# Shaping an antibody against a BolA/IbaG family protein

The target, a BolA/IbaG family iron-sulfur metabolism protein from Gammaproteobacteria: MDLAQLEAEMRSVLDAETVELQQDGNRLTVRVIAACFVGLNRVKRQQKVYAFLNDFIADGTLHAVSIKALAPEESI

The starting antibody Fv: VH: QVKLVQSGAEVKKPGASVKVSCKASGYIFDDYALAWVRQAPGQGLEWIGEILPGFGIINYAQKFQGRATMTADTSTSTVYMELSSLRSEDTAVYYCARYEDDNDGMGVWGQGTTVTVSS VL: DIQMTQSPSSLSASVGDRVTITCQASQDVYGNLNWYQQKPGKAPKLLIYYTSNLASGVPSRFSGSGSGTDYTFTISSLQPEDIATYYCQQSWAIPETFGGGTKVEIK

In silico complex, binder last:
């Protein structure tokens, strides 16, 4: 799994102002700030992020994913 | 009213399995994630894992990977947690809890299911 | 895993006292820190999420603050109904982990 490529793809597709990825073995933490999250609840936001990760989950590269998906006005 | 109603108390022997159910009502089941959290007698809270039923996504704490199995039945709005190869230290109250829709807090809790593992 | 160290493990205070509970994470949780109240025989109840936000219906005498690894929960004026055990919980990384709890009693 190429984190730099994954970050670039997420930033481009989501038009995100922030994408931060931290990998610890087969666990990934994702922090994303993007306007596309405005009006979406937690699960809908997570779904948008999981769309980038499904292949890695399916092939066993990732076993657990923690997602923090924020609208720009929610970031600190 | 949002509610989580869990199955009744269980008494098991070491080496057995237990399956606890959690029936959700009063909200759109697929819009929320649920967690399982346990509490041994006189002890604190321990997160087991979470399930996003609408997408079939499950995250386990590594300690429970391979022993815990979470499933959901969207037609009945019910989640299940099965714990296998039980031992005495698995004696606890098992809670299901629903995450909020706009934060990562667990805002709605089931009443808890007591699981006792004794020989 | 992120370890959560909660202090004190127990305390006794009088009605009207200011009560302060601390929670230290073994690494930065970036404000993803929640507080729960649990009364004997009951499920936990969410009080505070994201460090300082009151959950719906929670009295304003409860508050939270902190950043990085160090977080604080405060009851500004202890009431009899606040007898409970209080837990911090980080929601930054899986597994989500809880502090050891603080039992609050009225003396």
């Amino acid at each position: 799994m190429d984190l730099a490529q994954l970050e670039a793809e997420m930033r481009s597709v989501l038009d995100a102002e922030t994408v931060e990825l931290q990998q610890d073995g087969n666990r990934l933490t994702v922090r994303v700030i993007a306007a596309c999250f405005v009006g979406l609840n937690r699960v809908k936001r997570q779904q948008k992020v999981y769309a980038f990760l499904n292949d890695f989950i399916a092939d066993g590269t990732l076993h657990a994913v923690s997602i923090k998906a924020l609208a720009p006005e929610e970031s600190i | 009213q949002v509610k989580l109603v869990q199955s009744g108390a269980e008494v098991k022997k070491p080496g057995a399995s237990v399956k606890v159910s959690c029936k959700a009502s009063g909200y759109i089941f697929d819009d929320y994630a649920l967690a399982w959290v346990r509490q041994a007698p006189g002890q604190g809270l321990e997160w087991i894992g979470e399930i996003l039923p609408g997408f079939g996504i499950i995250n386990y704490a590594q300690k429970f990977q391979g022993r815990a199995t979470m499933t959901a039945d969207t037609s009945t709005s019910t989640v299940y947690m099965e714990l296998s190869s039980l031992r005495s230290e698995d004696t606890a109250v098992y809670y299901c809890a629903r995450y909020e829709d706009d934060n990562d807090g667990m805002g709605v809790w089931g009443q808890g299911t007591t699981v006792t593992v004794s020989s | 895993d992120i370890q959560m160290t909660q202090s004190p493990s127990s305390l006794s205070a009088s009605v009207g006292d200011r009560v302060t509970i601390t929670c230290q994470a073994s690494q930065d949780v970036y404000g993803n820190l929640n507080w729960y109240q649990q009364k004997p025989g009951k499920a936990p109840k969410l009080l505070i999420y994201y460090t300082s936000n009151l959950a719906s219906g929670v009295p304003s005498r409860f508050s939270g603050s902190g950043s990085g690894t160090d977080y604080t929960f405060t009851i500004s004026s202890l009431q009899p109904e606040d007898i409970a055990t209080y837990y911090c919980q980080q929601s930054w990384a899986i597994p989500e982990t809880f502090g050891g709890g603080t039992k609050v009693e009225i003396k």

The site spans a helical stretch of the target carrying R42, V43, Q46, Q47 and Y50, and strands carrying R27, T29, R31, A64, V65, S66 and K68. Initially the heavy chain covers the helical side and the light chain the strands, while heavy-chain D104 forms salt bridges with target R42 and K68. Numbering is sequential along each chain, without an antibody scheme.

Every structure and effect on binding here comes from computation, not experiment. Each trial is compared with the parent sequence, the best design so far, which is replaced only when a trial improves on it.

## Heavy-chain Y99->E and N103->Y

What follows from heavy-chain Y99->E together with N103->Y? Predicted binding is greatly reduced. In the parent sequence, these CDR-H3 residues meet target R42: Y99 packs against it and N103 grazes it. Glutamate might seem a natural partner for arginine, but it gives up the ring's broad surface. The variant has no reliable pose, and neither mutation can be blamed alone.

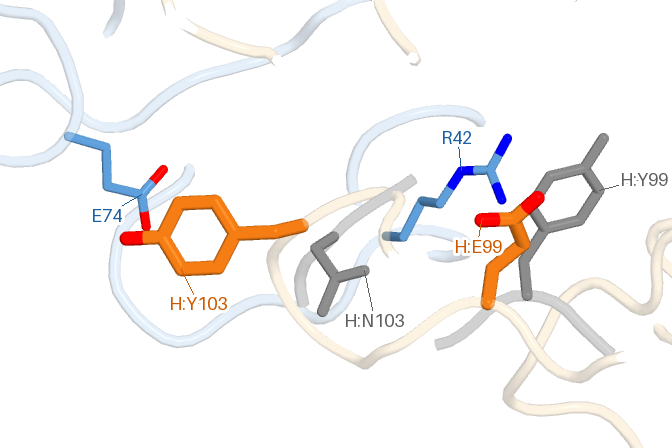
Heavy-chain Y99->E and N103->Y near target R42 and E74, with old side chains gray, new ones orange and target residues blue. The close-ups each come from a single predicted structure, whose polar contacts are dashed; the discussion ignores those that don't recur across predictions.

## Light-chain Y30->F and S91->R

How do light-chain Y30->F and S91->R fare? The pair is predicted to be harmful. Y30 in CDR-L1 brushes target Q22, and the backbone of S91 in CDR-L3 hydrogen-bonds to target K68. Arginine may bring unwelcome bulk and charge beside that lysine, though the variant's placement is too uncertain to tell.

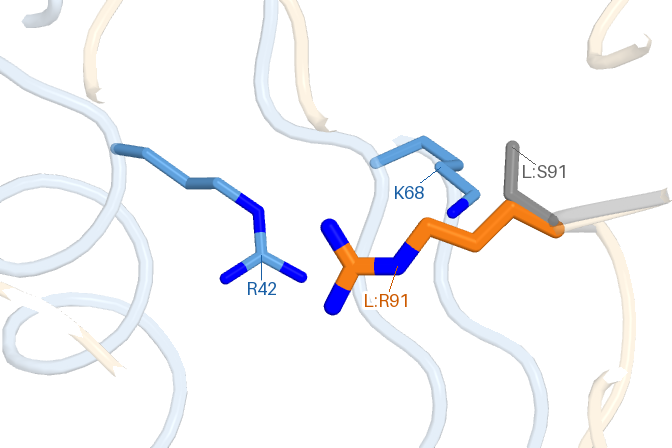
Light-chain S91->R with target R42 and K68, the variant overlaid on the earlier pose.

## Light-chain Y30->Q and P95->G

And light-chain Y30->Q with P95->G? This is a predicted loss. The original residues only skim target Q22 and R27, respectively, and no dependable pose emerges after the change. Glycine could loosen CDR-L3, but the contacts offer no explanation.

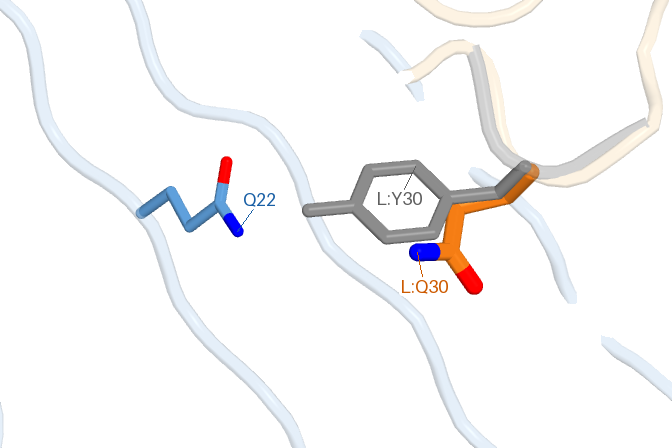
Light-chain Y30->Q with target Q22, the variant overlaid on the earlier pose.

## Heavy-chain L52->D and light-chain P95->I

What about heavy-chain L52->D with light-chain P95->I? Together they are predicted to destabilize the complex severely. L52 in CDR-H2 rests against target Q46, while P95 scarcely reaches target R27. Burying aspartate's charge could be costly, but with two mutations and no trustworthy pose, that remains a guess.

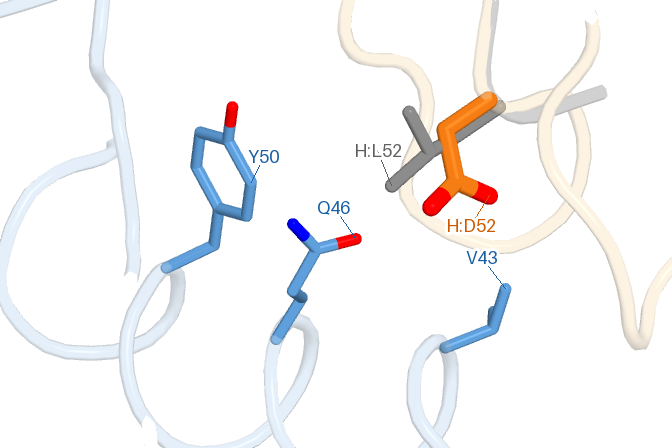
Heavy-chain L52->D with target V43, Q46 and Y50, the variant overlaid on the earlier pose.

## Light-chain P95->Y

What does light-chain P95->Y do alone? Predicted binding is essentially unchanged, so the parent sequence stays. Tyrosine, like proline, only grazes target R27, but the pose shifts. Heavy-chain N59 trades hydrogen bonds with target Y50 and V65 for one with S66, heavy-chain D101 loses its backbone bond to target R42, and heavy-chain L52 picks up target V43. These changes apparently balance.

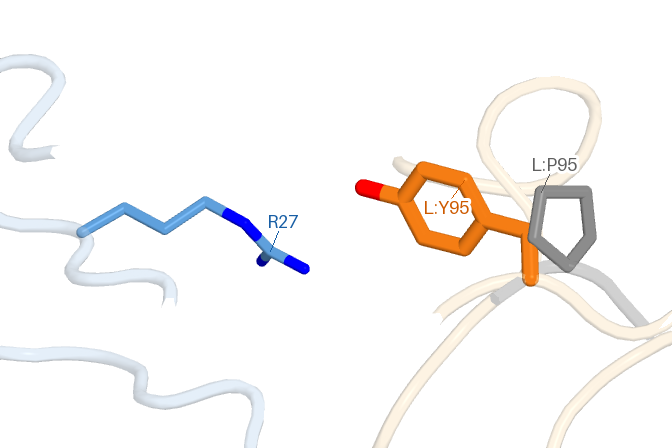
Light-chain P95->Y with target R27, the old binder overlaid on the new pose.

## Light-chain I94->Y

How does the complex respond to light-chain I94->Y? The mutation is predicted to be damaging. I94 in CDR-L3 lies against target A64 and S66, and its backbone hydrogen-bonds to target R27. With tyrosine, no convincing pose remains, perhaps because a wide, rigid ring fits poorly against the strand.

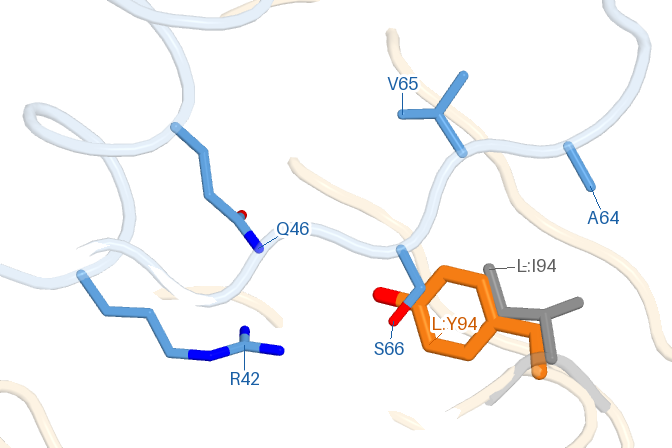
Light-chain I94->Y with target R42, Q46, A64, V65 and S66.

## Heavy-chain L52->T

Where does heavy-chain L52->T lead? Predicted binding is improved, and this becomes the parent sequence. Leucine leans on target Q46, whereas threonine packs against target V43. Light-chain W92 and I94 also gain packing with target Q22 and V65, respectively. A shorter, uncharged side chain may let both chains settle more snugly.

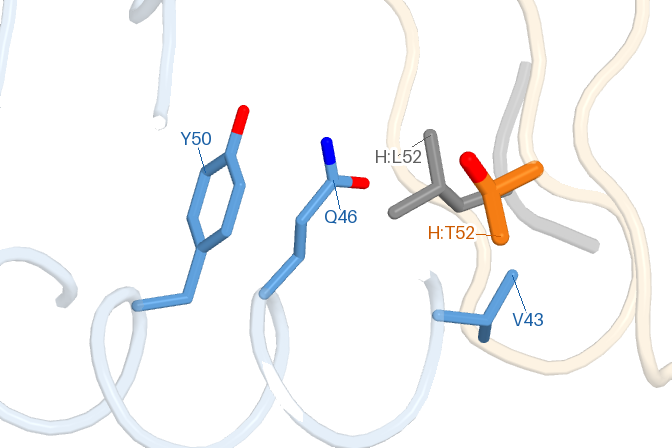
Heavy-chain L52->T with target V43, Q46 and Y50.

## Heavy-chain I57->L and light-chain S91->A

What comes of heavy-chain I57->L with light-chain S91->A? The result is a large predicted gain, and both mutations are carried forward. L57 in CDR-H2 still packs against target Y50, and A91 keeps the backbone bond to target K68. Heavy-chain F55 now extends its packing to target Q46 and Y50. Leucine's different branching may seat the loop better, though this trial cannot separate the mutations.

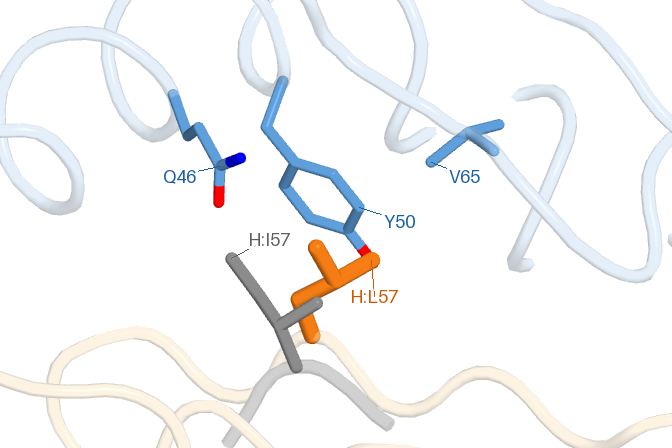
Heavy-chain I57->L with target Q46, Y50 and V65.

## Heavy-chain Y32->Q and light-chain W92->F

What is the effect of heavy-chain Y32->Q with light-chain W92->F? They are predicted to be tolerated, without displacing the parent sequence. Position 32 in CDR-H1 stays marginal, near target V43. Phenylalanine loses tryptophan's hydrogen bond to target Q22 but preserves packing on Q22, T29, R31 and K68, suggesting that the aromatic surface matters more. New contacts, including a salt bridge from heavy-chain E50 to target R42, may also compensate.

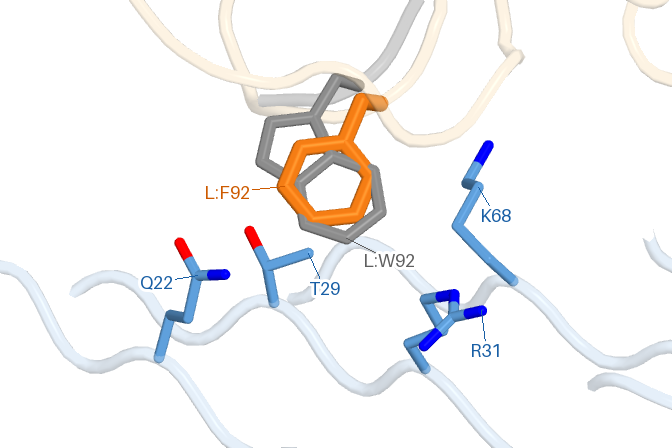
Light-chain W92->F with target Q22, T29, R31 and K68.

## Light-chain A91->S

What happens on reverting light-chain A91->S? The reversal is predicted to be harmless, and the parent sequence keeps alanine. Either small residue bonds to target K68 through its backbone. This points to heavy-chain I57->L as the main source of the earlier predicted gain.

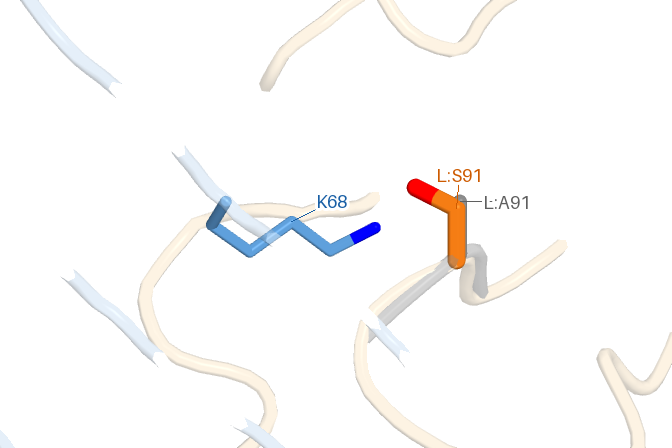
Light-chain A91->S with target K68.

## Heavy-chain E50->Y and D101->H

How do heavy-chain E50->Y and D101->H compare? They bring a large predicted loss. E50 in CDR-H2 only brushes target R42 in this parent sequence, and tyrosine instead grazes target Q46 and V65. H101 in CDR-H3 keeps the backbone bond to R42 and adds a hydrogen bond and packing with target N41. Contacts alone do not explain the loss; removing two acids near a basic patch might.

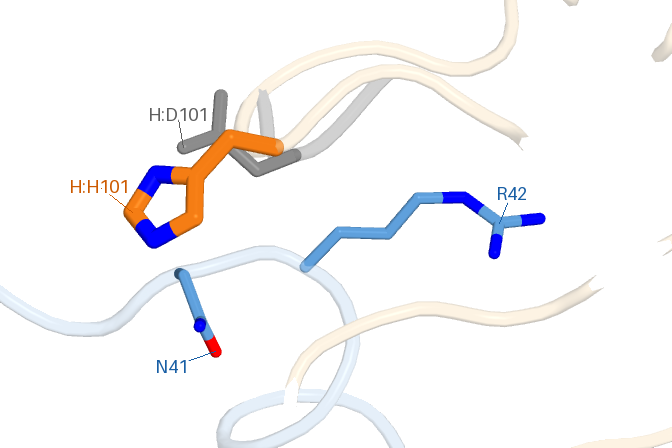
Heavy-chain D101->H with target N41 and R42.

## Heavy-chain D31->Y and N103->Q

What of heavy-chain D31->Y with N103->Q? Predicted binding is reduced. Before and after, position 31 in CDR-H1 skims target N41 and V43, and position 103 skims target R42. Light-chain Y50 even gains packing on target I76, so the contacts leave the outcome unexplained.

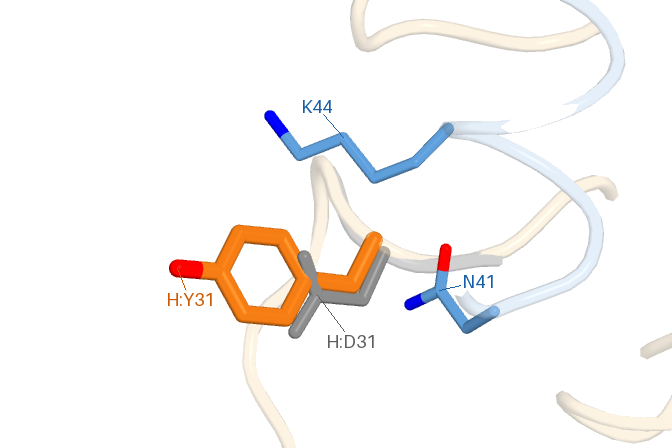
Heavy-chain D31->Y with target N41 and K44.

## Heavy-chain N103->F and light-chain Y50->L

Where do heavy-chain N103->F and light-chain Y50->L leave the design? The pair is predicted to be very harmful. Phenylalanine, like asparagine, hardly reaches target R42, and leucine in CDR-L2 loses tyrosine's faint contact with target I76. Such small contact changes cannot account for so large an effect.

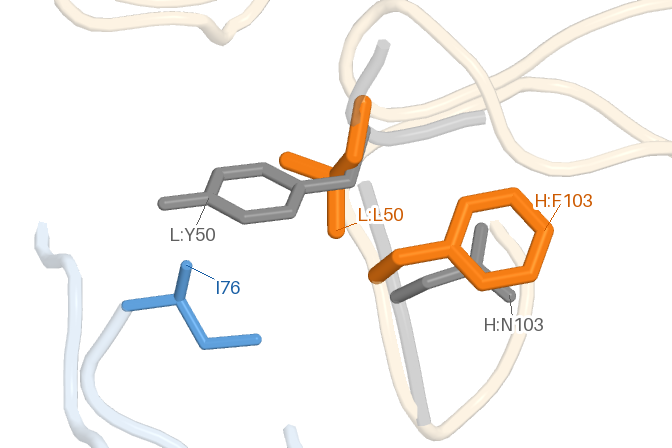
Heavy-chain N103->F and light-chain Y50->L with target I76.

## Light-chain N32->Y and I94->K

What results from light-chain N32->Y with I94->K? The combination is predicted to be advantageous and becomes the parent sequence. In CDR-L1, Y32 packs against target K68, which asparagine had come to touch only lightly. K94 keeps packing on target S66, loses A64 and V65, and brings positive charge near target R42 and K68. The ring's packing may outweigh that repulsion, but neither mutation is tested alone.

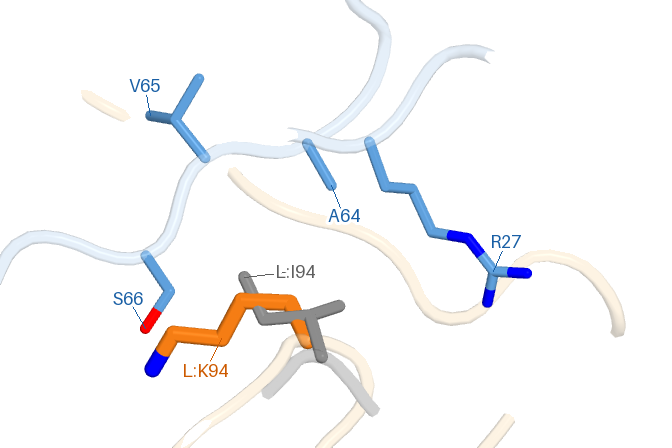
Light-chain I94->K with target R27, A64, V65 and S66.

## Heavy-chain Y99->V and light-chain Y32->F

What do heavy-chain Y99->V and light-chain Y32->F do? They are predicted to destabilize the complex. V99 still packs against target R42, and F32 against target K68. The smaller surface at 99 or the missing hydroxyls could matter, but the contacts do not settle it.

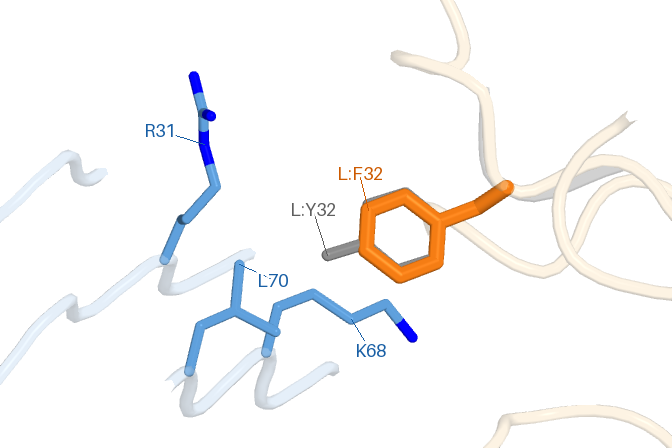
Light-chain Y32->F with target R31, K68 and L70.

## What this target wants

The best design carries heavy-chain L52->T and I57->L with light-chain N32->Y, S91->A and I94->K. Its predicted binding is greatly improved over the start, and its modelled interface is confident.

Its sequence: VH: QVKLVQSGAEVKKPGASVKVSCKASGYIFDDYALAWVRQAPGQGLEWIGEITPGFGLINYAQKFQGRATMTADTSTSTVYMELSSLRSEDTAVYYCARYEDDNDGMGVWGQGTTVTVSS VL: DIQMTQSPSSLSASVGDRVTITCQASQDVYGYLNWYQQKPGKAPKLLIYYTSNLASGVPSRFSGSGSGTDYTFTISSLQPEDIATYYCQQAWAKPETFGGGTKVEIK

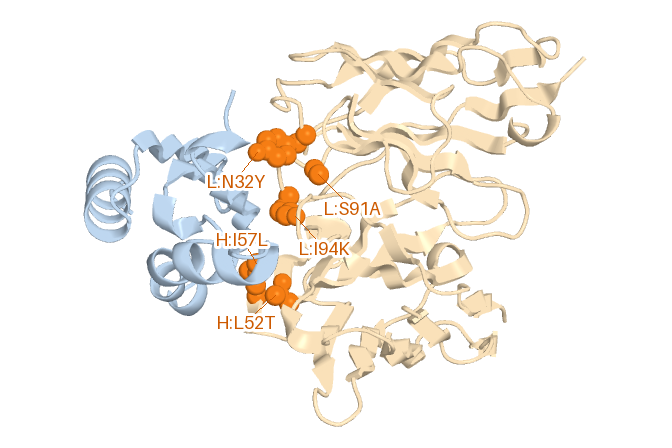
The whole final complex, with the target pale blue, the binder pale orange and side chains that differ from the start as orange spheres.

On the helical side, the predictions favor compact heavy-chain T52 against target V43, with hydrophobic heavy-chain F55 and L57 against target Y50. Around target R42 and K68, they favor keeping heavy-chain D104 for salt bridges, and heavy-chain Y99 and light-chain Y32 for packing. Along the strands, they favor an aromatic at light-chain 92 and a small residue at light-chain 91, whose backbone makes the bond.

The predictions disfavor tyrosine at light-chain 94, although flexible lysine is accommodated there. With less certainty, because the mutations come in pairs, they also disfavor aspartate at heavy-chain 52, arginine at light-chain 91, replacing heavy-chain Y99 or N103, and stripping acidic residues from the surface facing target R42.